# Substitutions in a Minibinder Against Ribosome Hibernation Promoting Factor

The target was ribosome hibernation promoting factor from Verrucomicrobiota: MPNNSSPSAADRLIVRGIHLELTDALRTAVTDKTARLFRHEEHIVRLRIDLEHDKTQDVNHRFLAKAQIEIRGPDLIASVASDDAYKCIDLVVDKLDGLLRKRHSHHKEKVHHPRGVELTDEIPKVS

The starting binder had 82 residues: GEEARRRRKAAINRRYDETFAPFRAIPNALTELDFTVAELPLSAGEEGFRREARRRIARAEQELNAFADEVDDIFLDLLALD

The predicted pose of the binder on its target:
């Protein structure tokens, strides 16, 4: 366990480049653009983003972003491709935000049924 | 009764967390393998091998994600009882 008393959003974000230099500008852009994910879901354990430049692809697939959110339950995973690294970040964040909303809505509906029909348990047993 | 239902839901939640805690190791390993394959210093003639390997890894990740989602749904359905 790290010695920090509480991990910040910055401590929970891991960014890697594949054939792509992670300049200060690009790192700042990732941090700024992912901030809303952490605001929308405080229980994110970790967010991993791999940014790739692949010159062997056509122009519309030269940049790829693969993102993974570690959260209670299954991980949330998204991948996008674009002609621009910054656009890739925007696109993958939008996709992750949609996945988080879907996960939250799905879990809220199934686990928290405060007004749904509640099946009555068996008659109280001898305990 | 209400206490028995609370104990059942607590047990299901414990099993849920126990189930997914070790599960993360395999998706993480596949992500690291994909990273390794993407960075391999392959020749132009070997790019087909890289693309196919990465396609197989992506398929494995997709299948694991679908499996995890199904397990998640089972636990959520169990938690919705009562």
């Amino acid at each position: 366990m790290p010695n920090n008393s509480s991990p910040s959003a910055a401590d929970r974000l891991i960014v890697r480049g594949i054939h792509l230099e992670l300049t200060d500008a690009l790192r700042t852009a990732v941090t700024d653009k992912t901030a809303r994910l952490f605001r929308h879901e405080e229980h994110i354990v970790r967010l991993r983003i791999d940014l790739e430049h692949d010159k062997t692809q056509d122009v519309n697939h030269r940049f790829l972003a693969k993102a993974q959110i570690e959260i209670r339950g299954p991980d949330l995973i998204a991948s996008v491709a674009s002609d621009d690294a910054y656009k890739c970040i925007d696109l993958v964040v939008d996709k992750l935000d949609g996945l988080l909303r879907k996960r939250h809505s799905h879990h809220k509906e199934k686990v928290h049924h405060p007004r749904g029909v509640e099946l009555t348990d068996e008659i109280p047993k001898v305990s | 009764g209400e206490e028995a239902r609370r104990r059942r839901k607590a047990a299901i939640n414990r099993r849920y967390d126990e189930t997914f805690a070790p599960f993360r190791a395999i998706p993480n390993a596949l992500t690291e393998l994909d990273f390794t394959v993407a960075e391999l210093p392959l020749s132009a003639g070997e790019e087909g091998f890289r693309r196919e390997a990465r396609r197989r890894i992506a398929r494995a990740e997709q299948e694991l994600n679908a499996f995890a989602d199904e397990v998640d749904d089972i636990f959520l359905d169990l938690l919705a009882l009562d």

The site ran from the target's strands, where I18 sat among charged and polar side chains, over the loop carrying R72, G73 and P74, to a helix bearing H106, H107 and K110. The binder laid two helices across it. Every structure and outcome here was computed, and none was measured. Each design was made from the parent sequence, meaning the best one so far, and compared with it.

## 1. T31->H

T31->H, in helix 1, left predicted binding about the same, and the parent sequence stayed. Threonine had hydrogen-bonded to target Q68, whereas histidine bonded to target D50 and rested against K66. Even with new salt bridges nearby, this appeared to be an even trade.

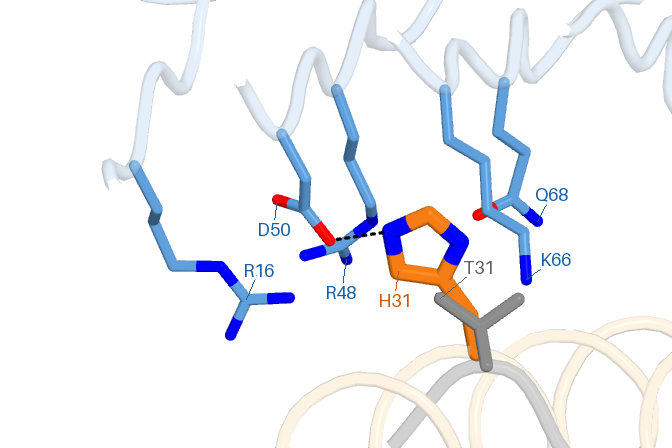
T31->H near target R16, R48, D50, K66 and Q68, with the old side chain gray, the new one orange and target residues blue. Each close-up shows one of several predicted models, with close polar atoms joined by dashes; the text follows the consensus of the predictions, so the two can differ.

## 2. G1->K and D34->A

Pairing G1->K at the amino terminus with D34->A in helix 1 made predicted binding far weaker, and both were dropped. G1 had made no lasting contact, and D34 had only grazed target K66. The variant could not be placed reliably, so contacts offered no explanation.

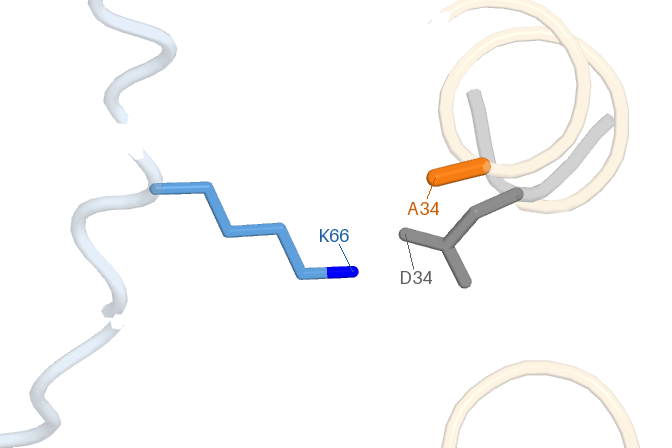
D34->A beside target K66.

## 3. E39->R

With E39->R in helix 1, predicted affinity was essentially unchanged, and E39 was retained. Both side chains merely brushed target I18 and H19, which may be why reversing the charge mattered so little.

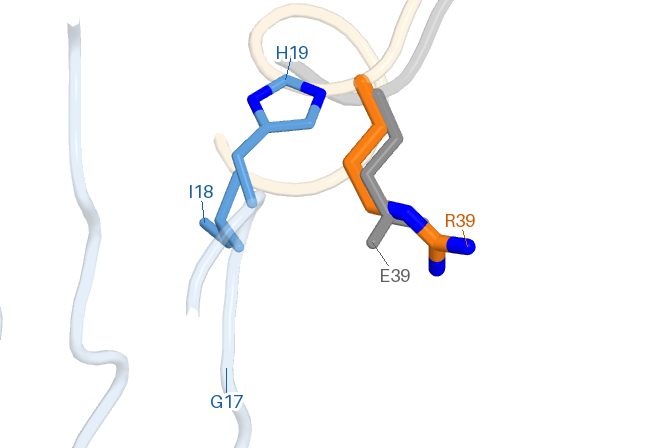
E39->R with target G17, I18 and H19.

## 4. R24->S

R24->S, also in helix 1, came out level in the prediction and was not adopted. Arginine had hydrogen-bonded to the target backbone at I71 and G73 and formed a salt bridge with D75. Serine lay against target E70 and hydrogen-bonded to D75, perhaps enough to compensate.

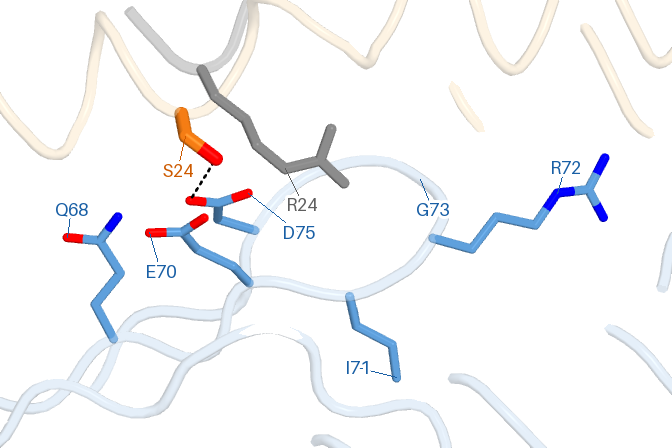
R24->S among target E70, I71, G73 and D75.

## 5. Y16->F

The helix 1 substitution Y16->F was predicted to bind worse and was set aside. Tyrosine had rested on target R72 and G73, but phenylalanine found no stable contact. The binder shifted, and its N13 lost a hydrogen bond to target R72. The tyrosine hydroxyl therefore seemed to help seat the ring against this loop.

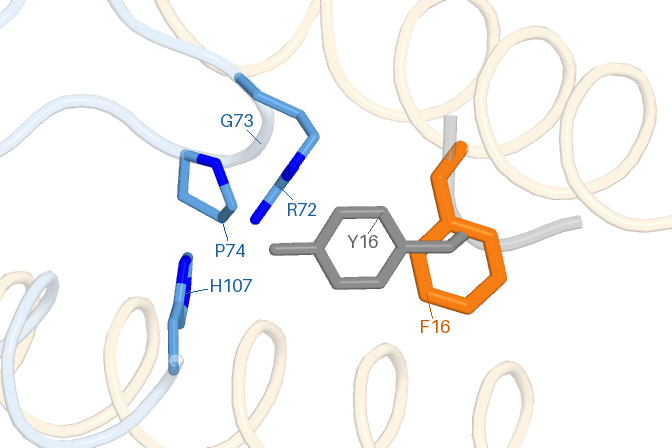
Y16->F near target R72, G73, P74 and H107.

## 6. D72->E

D72->E, in helix 2, came out far ahead in the prediction and entered the parent sequence. Aspartate had touched target P74 and hydrogen-bonded to H107. Glutamate, one methylene longer, stayed on target P74 and formed a salt bridge with R103, so extra reach plausibly helped. Elsewhere, binder D34 paired with target K66, the backbone of binder A38 bonded to target H19, and binder D82 met target R115.

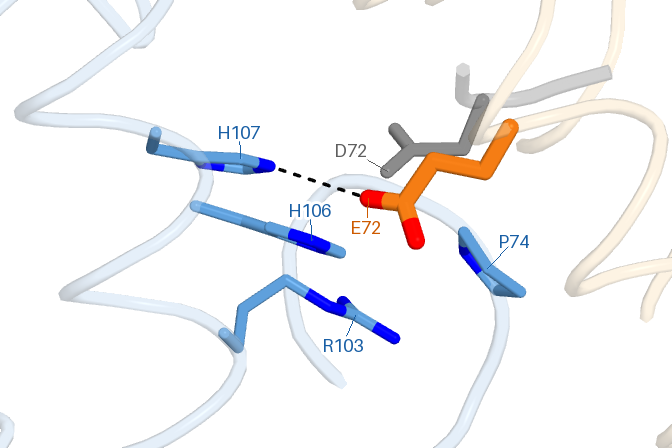
Binder D72->E with target P74, R103, H106 and H107.

## 7. Y16->E

Predicted affinity was far lower with Y16->E in helix 1, so tyrosine stayed. Where the ring had covered target R72 and G73, glutamate hardly reached G73, and the binder moved. As with phenylalanine, the bond from binder N13 to target R72 disappeared. An opposite charge was apparently no replacement for tyrosine's fit.

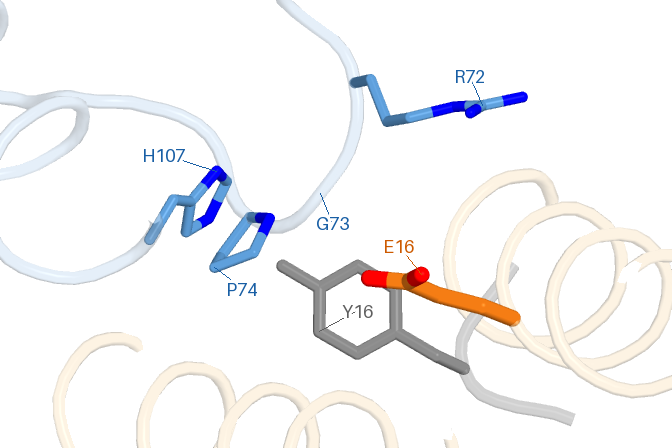
Y16->E near target R72, G73, P74 and H107.

## 8. E72->W

E72->W, in helix 2, fell behind in the prediction and was discarded. Tryptophan spread over target R72, G73 and P74 but gave up the salt bridge to R103. Binder Y16 and F20 lost contacts with that same loop, suggesting that the large ring competed with them for room.

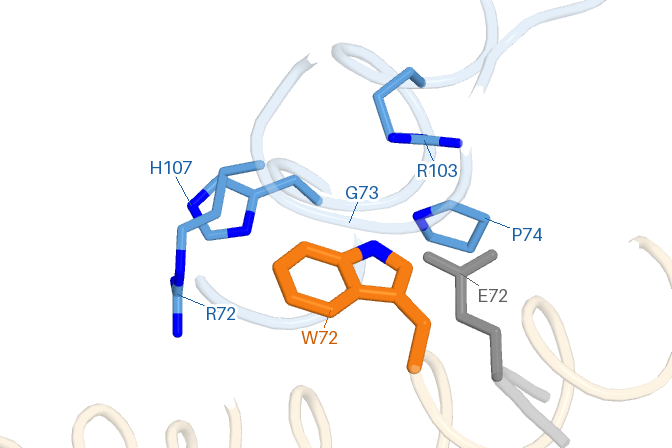
Binder E72->W with target R72, G73, P74 and R103.

## 9. N13->E

N13->E in helix 1 gave much weaker predicted binding and was not kept. Asparagine had hydrogen-bonded to target R72. Glutamate could in principle pair with arginine, yet it scarcely touched it. Binder D17 already supplied an acid there, so a second may have been poorly accommodated.

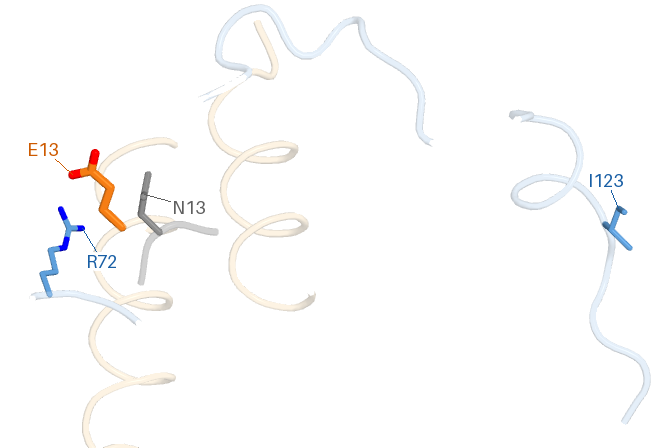
N13->E beside target R72 and I123.

## 10. D77->P

The design with D77->P in helix 2 was predicted to bind far worse and was rejected. Aspartate's salt bridge to target K110 vanished, proline made no consistent contact, and the binder changed position. Proline lacks the backbone amide hydrogen that a helix uses, so it may also have distorted this segment.

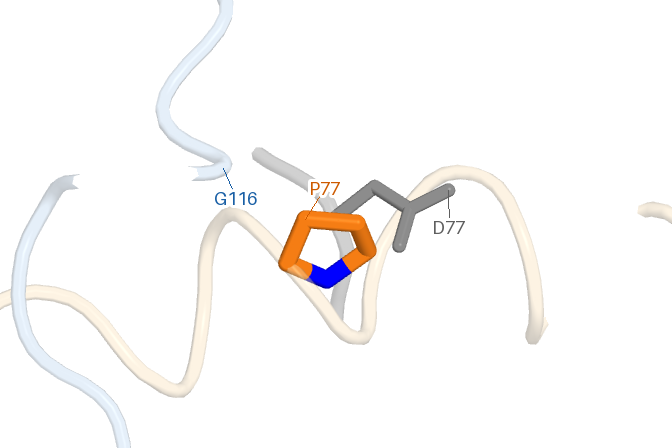
D77->P near target G116, with the old binder laid onto the new pose.

## 11. N65->Q and E72->D

Together, N65->Q and E72->D in helix 2 lowered predicted affinity, and neither was carried forward. Position 65 stayed at the fringe of target I77. The shorter acid at 72 kept target P74 but lost R103, and the binder shifted. This agreed with design 6, although a contribution from Q65 could not be excluded.

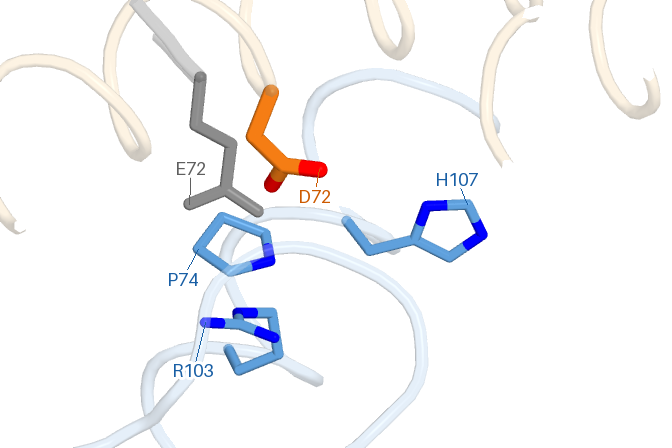
Binder E72->D with target P74, R103 and H107.

## 12. T31->K and N65->G

T31->K in helix 1, combined with N65->G in helix 2, came out far behind in the prediction, and the parent sequence stood. T31 had by now only skimmed the target's strands. Lysine lay along them and paired with target D50, but brought its positive charge close to R16. Glycine gave up a faint contact with target I77 and tends to loosen helices. Either substitution could have been responsible.

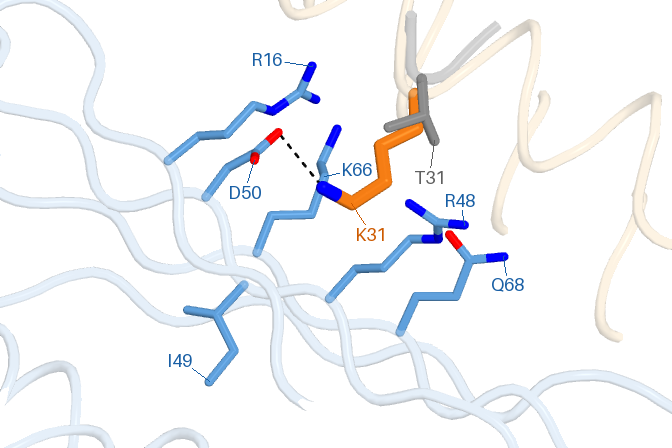
T31->K among target R16, R48, D50, K66 and Q68.

## 13. R54->S

Predicted binding was far weaker after R54->S in helix 2, so arginine remained. It had formed a salt bridge with target E52, and with serine no dependable bound arrangement emerged. That charge pair probably anchored one end of the interface.

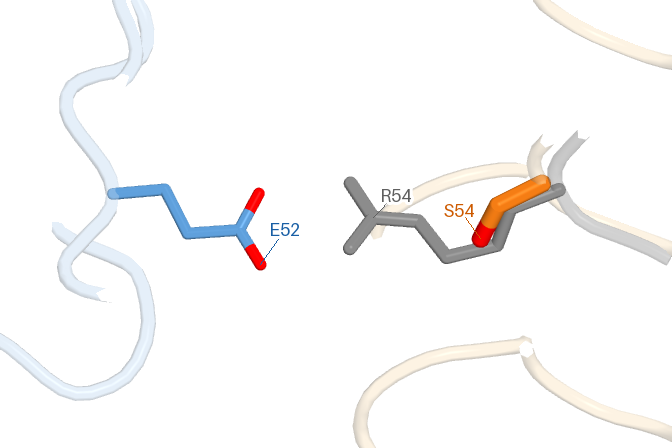
R54->S beside target E52, with the variant laid onto the earlier design's pose.

## 14. T31->W

T31->W in helix 1 raised predicted affinity and joined the parent sequence. In place of threonine's glancing contacts, tryptophan lay across target R48, D50, K66, A67 and Q68 and hydrogen-bonded to D50. It likely suited this patch by covering more surface than histidine without lysine's charge. The binder also resettled: its R24 and N65 gained hydrogen bonds to the target loop's backbone, while its E72 lost the salt bridge to target R103.

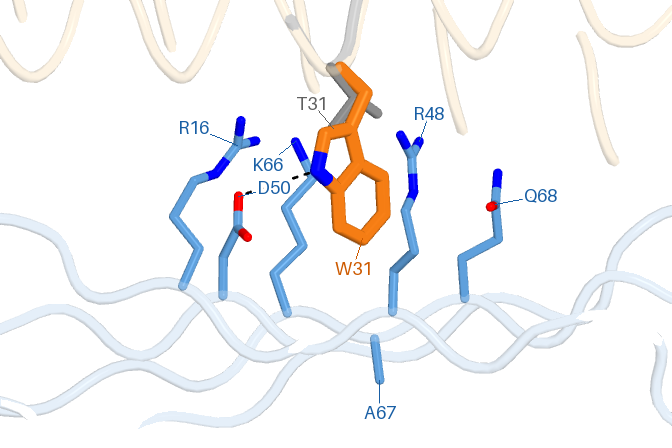
T31->W with target R48, D50, K66, A67 and Q68.

## 15. E61->P and D77->V

With E61->P and D77->V, both in helix 2, the design was predicted to bind worse and was dropped. The acids had formed salt bridges with target K66 and K110, respectively. Proline just grazed target I77, and valine leaned on target R115. The cost could have come from either lost pair or from proline straining the helix.

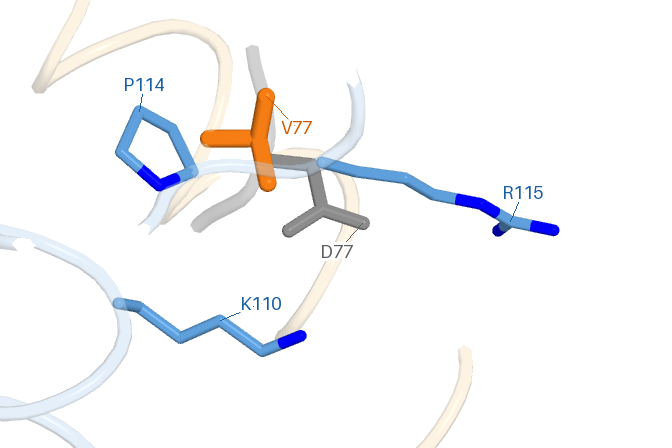
D77->V near target K110, P114 and R115.

## 16. S43->D

S43->D, in the loop between the helices, gave far lower predicted affinity and was not retained. Neither residue held a contact with the target. Binder E72 and L76 both came away from target H107, but the contacts did not reveal why so distant a substitution mattered.

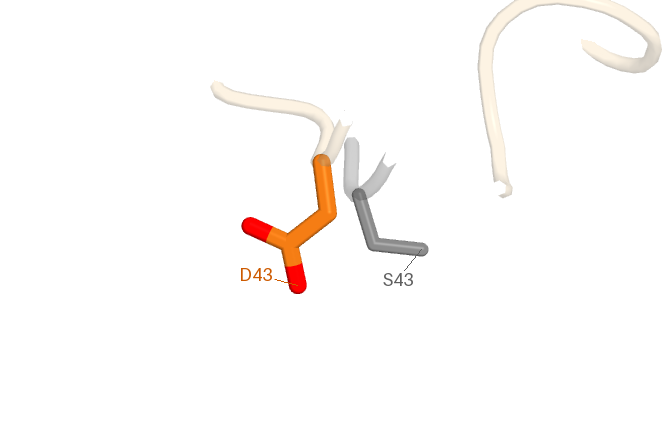
S43->D, with no target residue close enough to be drawn.

## 17. Q62->E and D69->F

Predicted binding was stronger with Q62->E and D69->F in helix 2, and both passed into the parent sequence. Position 62 lost its marginal contact with target I77. Position 69 exchanged a salt bridge to target R103 for packing against target P74 and L76. Covering those nonpolar side chains was a plausible benefit, but neither substitution was tested alone.

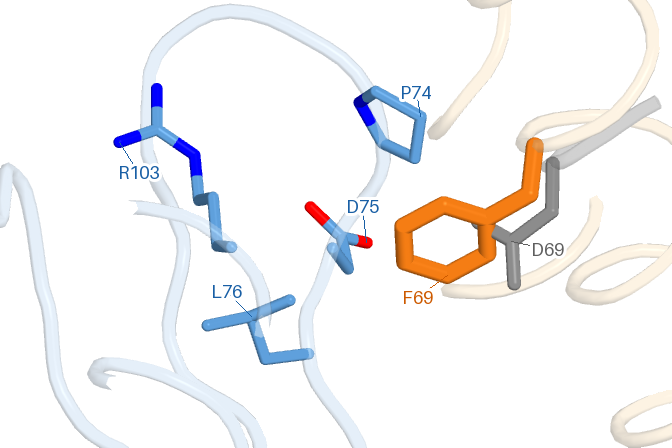
D69->F with target P74, D75, L76 and R103.

## 18. L76->Q

L76->Q, in the binder's helix 2, came out far behind in the prediction, and leucine was kept. It had nestled against target H107 and K110, whereas glutamine held only H107. The binder shifted, and its R24 and N65 lost hydrogen bonds to the target backbone. A nonpolar side chain probably better suited the histidine ring and the lysine's hydrocarbon stem.

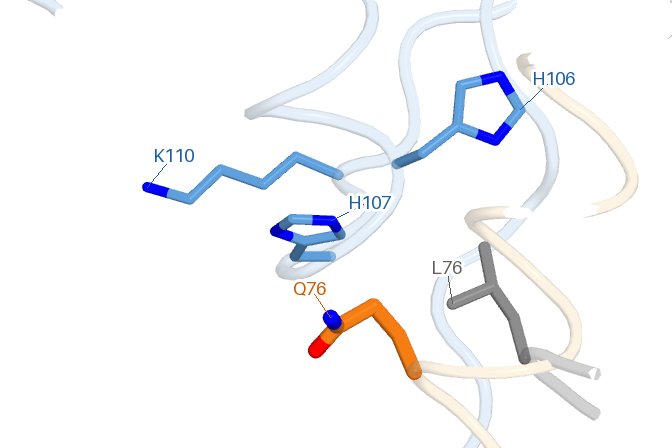
Binder L76->Q near target H106, H107 and K110.

## The binder and its site

The best design overall carried T31->W, Q62->E, D69->F and D72->E. It was predicted to bind far better than the starting binder, and its interface was modelled with confidence.

Its sequence was: GEEARRRRKAAINRRYDETFAPFRAIPNALWELDFTVAELPLSAGEEGFRREARRRIARAEEELNAFAFEVEDIFLDLLALD

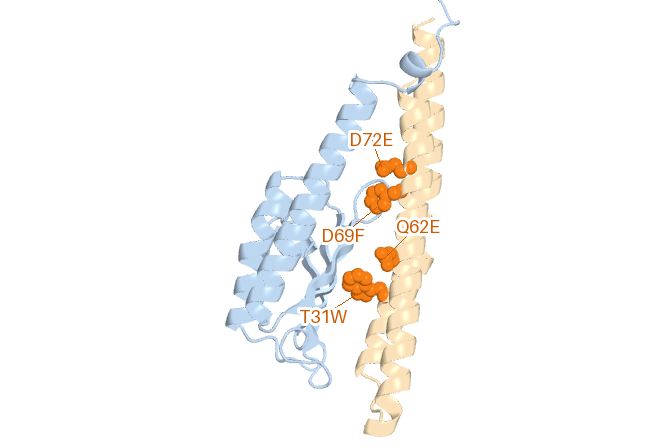
The whole final complex, with the target pale blue, the binder pale orange and side chains that differ from the start as orange spheres.

Over the target's strands, the predictions favored a broad aromatic hydrogen-bond donor at binder position 31. Binder F35 and A38 covered target I18, while binder E32 paired with target R16, binder D34 and E61 with target K66, and binder R54 with target E52.

At the target's loop, they favored asparagine at binder position 13, tyrosine at 16, and glutamate over aspartate or tryptophan at 72. Phenylalanine at 69 was favored in company with glutamate at 62. Against the target's helix, the preferred binder residues were a nonpolar leucine at 76 and an aspartate at 77. Binder positions 24 and 39 were more forgiving, accepting serine and arginine, respectively.

The predictions argued against acids at binder positions 13, 16 and 43, trimming R54 to serine, and placing polar glutamine at 76. Every design that put proline or glycine into helix 2 also had weaker predicted binding, although only D77->P was tested on its own.